# Reshaping a minibinder against a bacterial DUF1805 protein

Our target was a bacterial DUF1805 domain-containing protein: MTHEVHKVVKEAGGRRIVIADSATSVTEDNKNDIVVNGSHCGANIAPDYILPSGARGAIGNDAGIGLENAGIASLKTLEEHGIPAAAVAAMSAEIGVGQSTYNEGVISTVNEVAKKMGVTVGMSAKEAADKMLDGILNTT

We began with this 81-residue minibinder: GLIAIIDRIQQAHRDGDANRVLNSFDELIDAWKQRQEALGDDGDDEVLRLAHEAFLAYAQQAPPAVFNQAIDRLKDGVRAN

Every structure and binding outcome here was computed, and none was measured.

The site lay mostly on the target's loops. From binder helix 2, L22 rested against target H40, A63 and A70, and I29 against I95. The same helix supplied polar contacts: N23 to target H40 and N44, D26 to S22 and S39, D30 to S22 and T24, and K33 to D21 and the G96 backbone. From helix 3, F55 lay against target N61, A63 and I95, with its neighbours reaching A90, M91 and E94.

At each step, mutations were made in the best design so far, which we'll call the parent.

## 1. E37R/A59I

The E37R/A59I variant was predicted to leave the binder about as able to bind as before. On helix 2, E37 had only grazed target H3, whereas arginine lay against T2 and E4. On helix 3, I59 kept target A63 and added G64. Binder L56 lost target A90, however, and binder D30 sat near the like charge of target E4. Gains and losses may have cancelled, and the parent stayed.

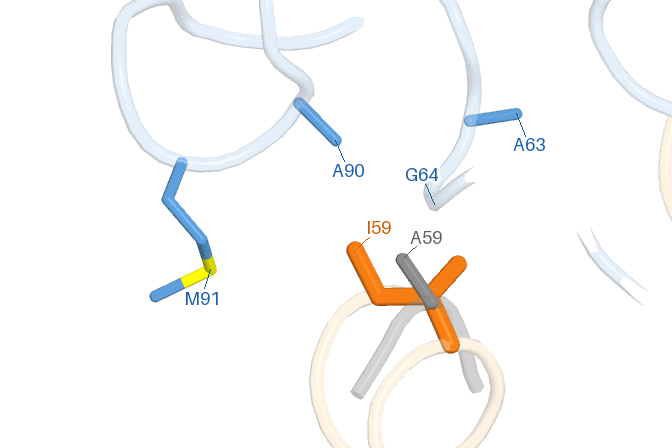
A59I beside target A63, G64, A90 and M91, with the old side chain gray, the new one orange and target residues blue. Each close-up shows one of several predicted models, with close polar atoms joined by dashes; the text counts only contacts that most of the models share.

## 2. N19F/E37K

As a result of N19F/E37K, predicted affinity fell sharply. Binder N19, on helix 2, had brushed target A43 and A70, and phenylalanine settled against A43. K37 hardly reached target H3 and E4. These small contact changes did not explain the loss.

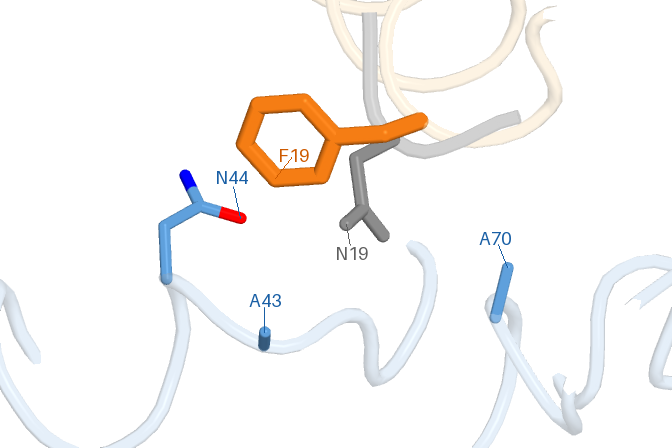
N19F beside target A43, N44 and A70.

## 3. L22G/F55L

In terms of modelled binding, L22G/F55L was a major setback from the parent. The variant could not be placed reliably, so we have only the old contacts to go on. Glycine removed the side chain that had met target H40, A63 and A70, while leucine replaced the ring over N61, A63 and I95. Together they probably stripped away too much packing.

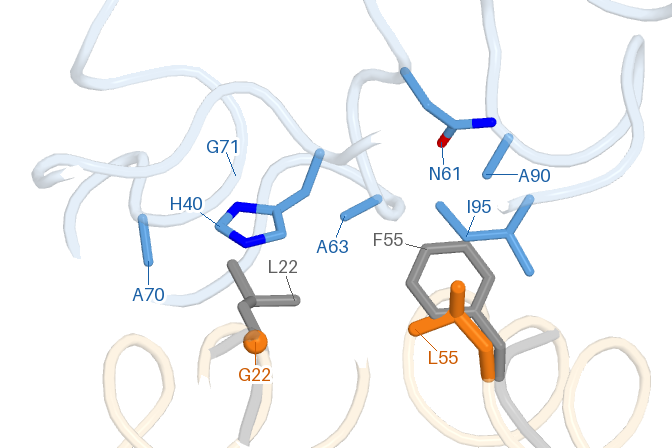
L22G/F55L laid onto the parent's pose, near target H40, N61, A63, A70 and I95.

## 4. L22G/K33E/A59L

The L22G/K33E/A59L variant was predicted to bind far worse, and its position was uncertain. Besides removing the leucine at binder position 22, it put a negative charge where lysine had paired with target D21, and added bulk over A63. Any of these could have hurt.

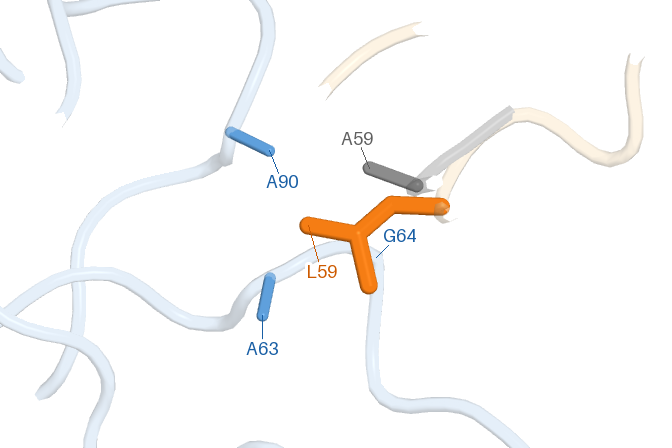
A59L laid onto the parent's pose, near target A63, G64 and A90.

## 5. L22F/F55M/L56F

With L22F/F55M/L56F, the modelled complex seemed much more loosely bound, with no dependable arrangement. Notice that all three side chains stayed hydrophobic. The originals had covered target H40, A63, I95, A90 and M91, so this surface may have needed particular shapes as well as nonpolar character.

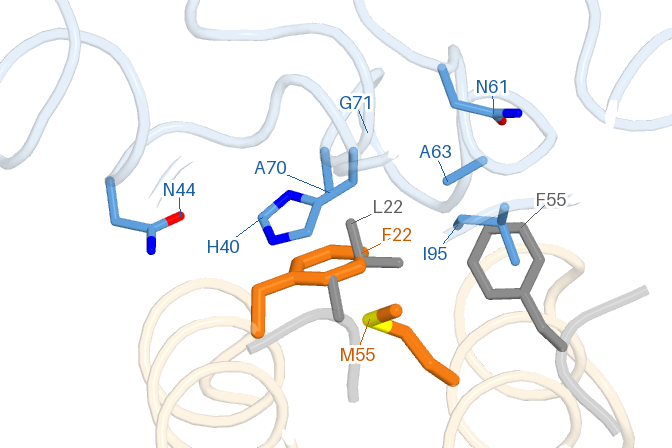
L22F and F55M among target H40, N61, A63, A70 and I95.

## 6. L22S/I29F

L22S/I29F was expected to leave the binder far less able to bind, and no trustworthy pose emerged. On helix 2, a small polar serine was probably a poor substitute for leucine against target A63 and A70. Phenylalanine may also have crowded target I95, where isoleucine had fitted.

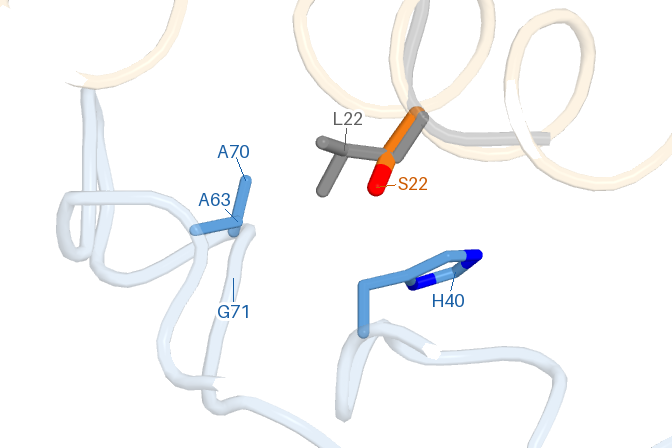
L22S laid onto the parent's pose, near target H40, A63, A70 and G71.

## 7. D26R/A59V

After D26R/A59V, computed affinity dropped steeply, and the new contacts could not be assigned. Binder D26 had hydrogen-bonded to target S22 and S39. A short carboxylate readily accepts bonds from serine, a role that the long, positive arginine probably could not fill. Valine's extra bulk over target A63 may have contributed.

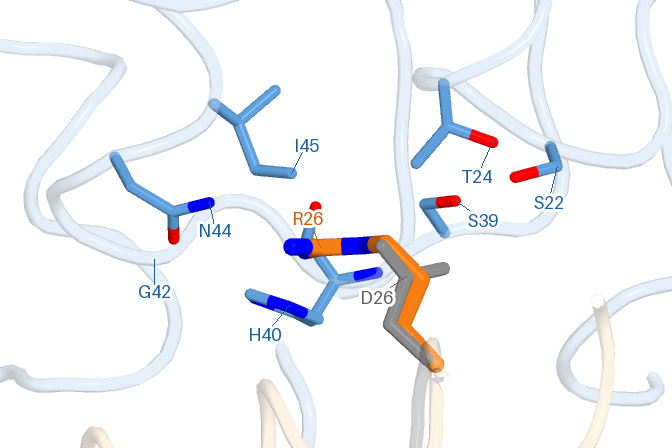
D26R laid onto the parent's pose, near target S22, S39, H40 and N44.

## 8. D26K/D30V

For predicted binding, D26K/D30V was a large loss against the parent, leaving no clear pose. These helix 2 aspartates had bonded to target S22, T24 and S39. Neither new side chain could accept a hydrogen bond, which plausibly undid that network, though we cannot divide the blame.

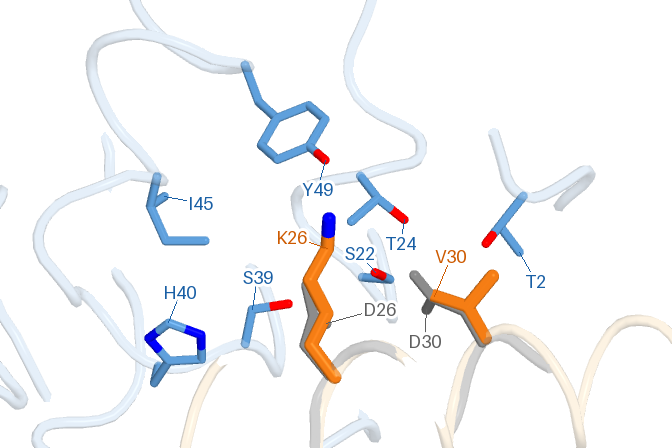
D26K/D30V laid onto the parent's pose, near target S22, T24 and S39.

## 9. Q34F/Q60N

The Q34F/Q60N variant was predicted to bind about as well as the parent, which was kept. Binder position 34, on helix 2, only skimmed the target's N-terminus with either side chain. On helix 3, the shorter N60 drew back from target M91, suggesting that the glutamine's contact had mattered little.

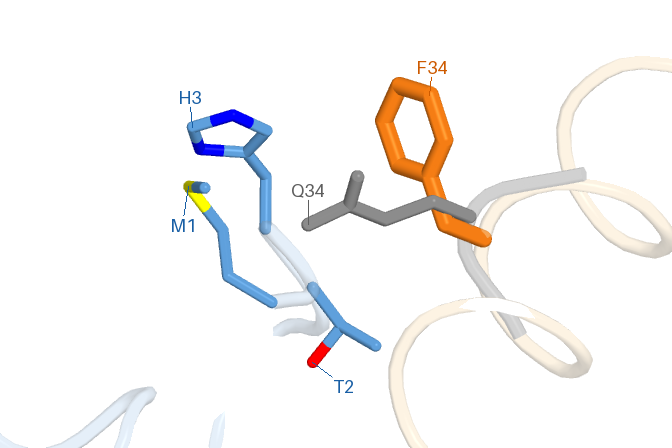
Q34F beside target M1, T2 and H3.

## 10. N19D/F55Y

With N19D/F55Y, the modelled complex seemed about as tightly bound. Binder D19 remained at the fringe, near target A43 and A70. Y55 preserved the ring's packing and added hydrogen bonds to target N61 and the A63 backbone. Those bonds may only have repaid the cost of taking a hydroxyl out of water. The parent stayed.

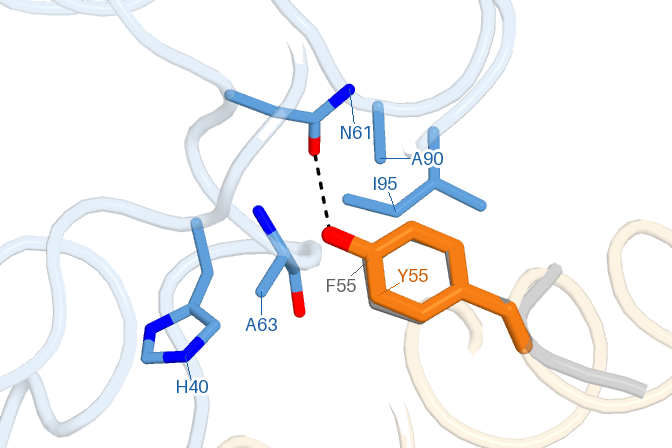
F55Y among target H40, N61, A63, A90 and I95.

## 11. E37H/A59M

E37H/A59M was predicted to leave the binder much less able to bind. H37 met target H3, and M59 stretched beyond target A63 to A70, but the whole binder shifted. Although binder D26 found bonds to target H40 and N44, L22 lost target A63 and A70, and N23 lost its bond to H40. Methionine may have competed for L22's space.

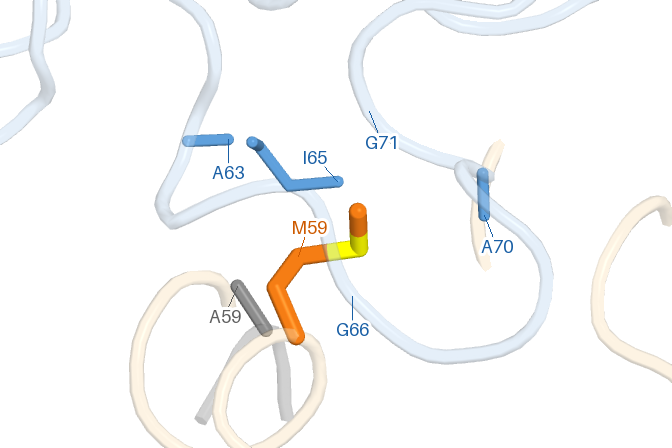
A59M near target A63, G66, A70 and G71, with the parent laid onto the new pose.

## 12. D26E/F55L

As a result of D26E/F55L, predicted affinity decreased greatly. The longer E26 still bonded to target S22 and S39, while L55 kept I95 but lost N61 and A63. Binder I29 and H52 also stopped packing against target I95. Losing the ring was a plausible cause, though the glutamate's extra length could also have disturbed the fit.

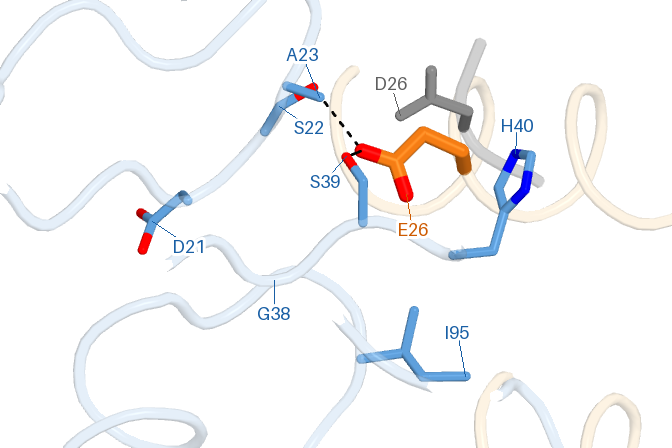
D26E beside target S22, S39, H40 and I95.

## 13. N19D/K33R

In terms of computed binding, N19D/K33R was an improvement over the parent. Like lysine, R33 formed a salt bridge with target D21 and bonded to the G96 backbone, but it also packed against D21. Binder I29 gained target G96, while H52 lost its packing on target I95. Since D19 scarcely touched the target, arginine's broad charged group seemed the likelier cause, although it was not tested alone. This variant became the parent.

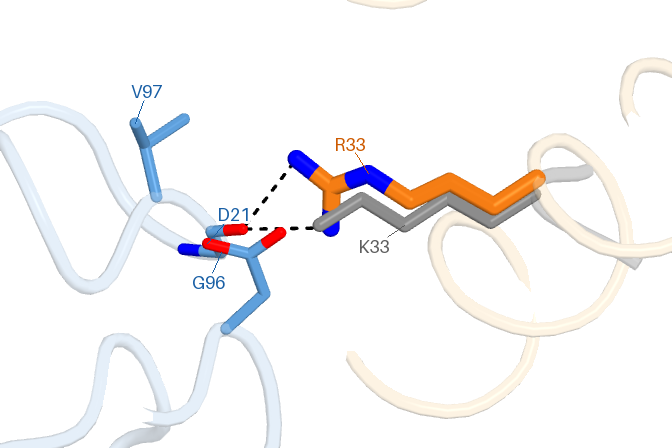
K33R beside target D21, G96 and V97.

## 14. R33M/L48F/F55Y

The R33M/L48F/F55Y variant was predicted to bind worse. On helix 3, L48 had only brushed target V97, whereas F48 covered E94 and V97, and Y55 again bonded to N61 and A63. But M33 lay against target H3, giving up D21 and G96. Binder I29 also lost target G96, and H52 its bond to I95. The lost polar links probably outweighed the gains.

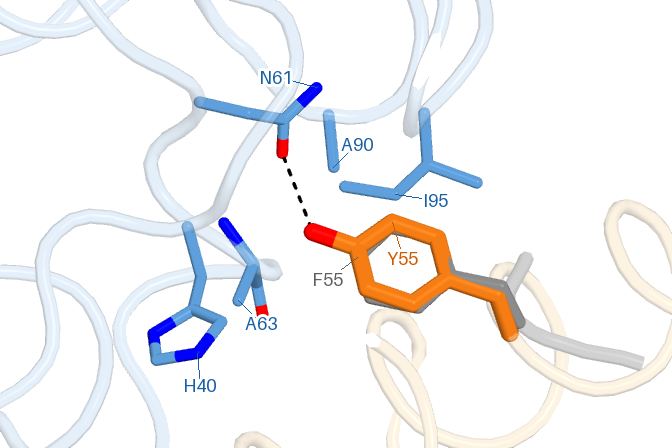
F55Y with target H40, N61, A63, A90 and I95.

## 15. Q36R/E37F

With Q36R/E37F, the modelled complex seemed more tightly bound. Neither helix 2 position had made a lasting contact in the parent. R36 still made none, but F37 lay against target H3, a suitable partner for an aromatic ring. The backbone hydrogen bond between binder L22 and target H40, seen in the starting design, also returned. The new packing may explain the gain, though an indirect effect of R36 remained possible. Both mutations were carried forward.

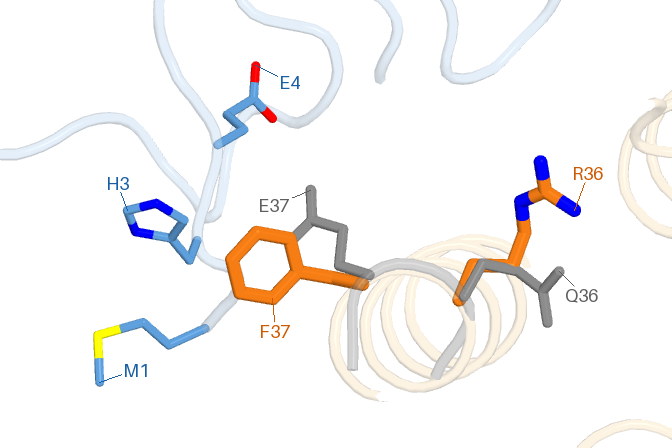
Q36R/E37F near target M1, H3 and E4.

## 16. Q10R/D30K/H52N

Q10R/D30K/H52N was predicted to leave the binder better able to bind. Position 10, on helix 1, had no regular contact before or after. K30 kept the bond to target T24 but gave up S22 and T2. N52, like histidine, lay against target E94 and bonded to the I95 backbone.

Elsewhere, binder D26 recovered its original bonds to target S22 and S39, and L48 settled on V97, while L22 lost A70 and its backbone bond to H40. Perhaps removing a neighbouring carboxylate helped D26, but no mutation was isolated. All three entered the parent.

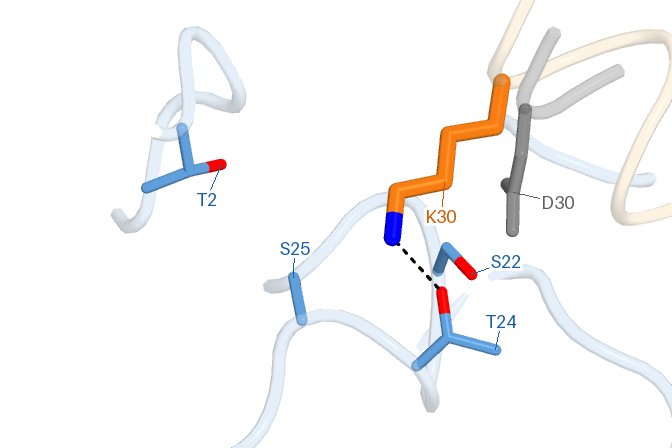
D30K beside target T2, S22, T24 and S25.

## 17. I29N/F55E

After I29N/F55E, computed affinity fell a long way. N29 let go of target I95 and G96, and E55 kept only I95. The binder shifted, separating its L22 from target A63, N23 from H40 and D26 from S22, despite some new contacts nearby. Polar side chains probably suited the nonpolar patch around target I95 poorly.

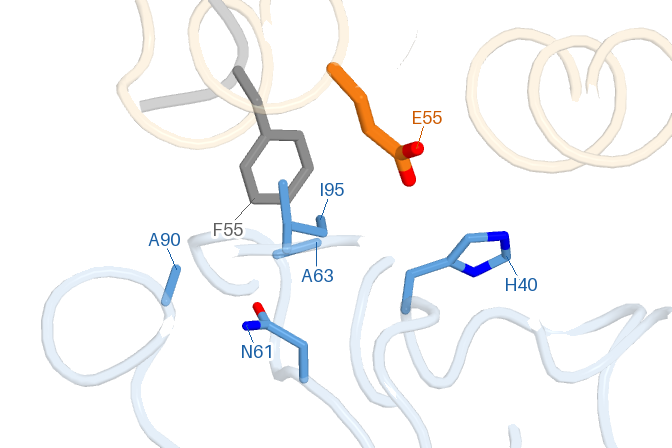
F55E among target H40, N61, A63, A90 and I95.

## 18. L22D/R33F

For predicted binding, L22D/R33F was a severe setback, with no reliable placement of the binder. Aspartate brought a charge where leucine had lain against target H40 and A63, and phenylalanine removed the charge that had paired with D21. Both were plausible mismatches.

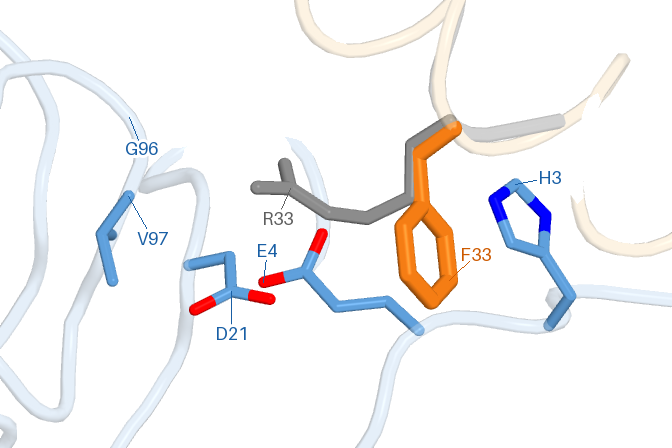
R33F laid onto the parent's pose, near target H3, D21, G96 and V97.

## 19. R33K/F55T/Q60M

The R33K/F55T/Q60M variant was predicted to bind far worse than the parent. K33 retained the salt bridge to target D21 and the bond to G96, but lost arginine's packing. T55 no longer reached target A63, and M60 left M91. Binder L22 traded target A63 for A70, while I29 lost G96 and L48 lost V97. Lysine had been workable earlier, so the missing ring at 55 was a stronger suspect, though an unproven one.

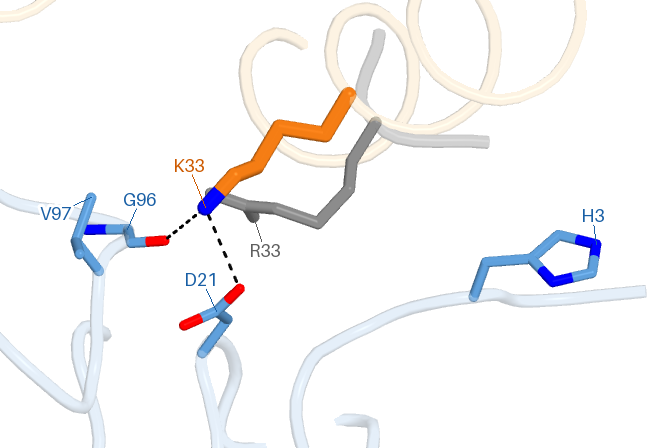
R33K beside target H3, D21, G96 and V97.

## What this target wanted

The best design came from step 16 and carried Q10R/N19D/D30K/K33R/Q36R/E37F/H52N. It was predicted to bind far better than the starting design, through a confidently modelled interface.

Its sequence was: GLIAIIDRIRQAHRDGDADRVLNSFDELIKAWRQRRFALGDDGDDEVLRLANEAFLAYAQQAPPAVFNQAIDRLKDGVRAN

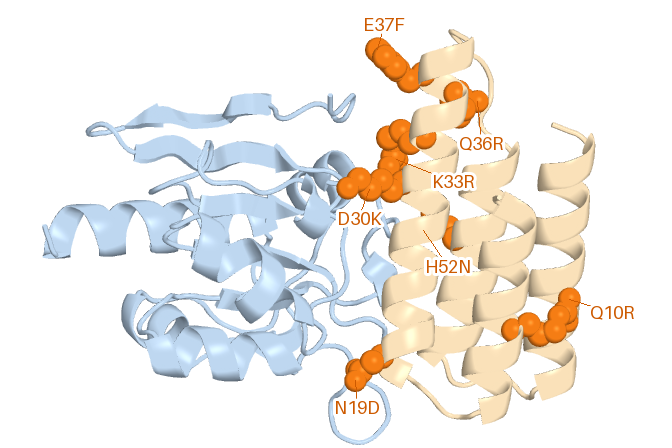
The final complex, with the target pale blue, the binder pale orange and side chains that differ from the start as orange spheres.

So what should we take away? Mutations always came in groups, so each preference is an inference. The predictions favored a hydrophobic centre on the binder: leucine at 22 against target H40 and A63, isoleucine at 29 against I95 and G96, and phenylalanine at 55 across A63 and I95, with tyrosine apparently tolerated.

Around that centre, they favored matched polar groups. Binder D26 faced target S22 and S39, and a positive residue at 33, preferably arginine, paired with target D21. Binder N23, never varied, bonded to target H40 and N44. There was more freedom further out, where the best design placed K30 by target T24, F37 on H3 and N52 by the I95 backbone.

The predictions went against variants that replaced L22, I29 or D26, removed the ring at 55 or the positive charge at 33, or put leucine or methionine at 59. They favored keeping the centre intact and refining the contacts around it.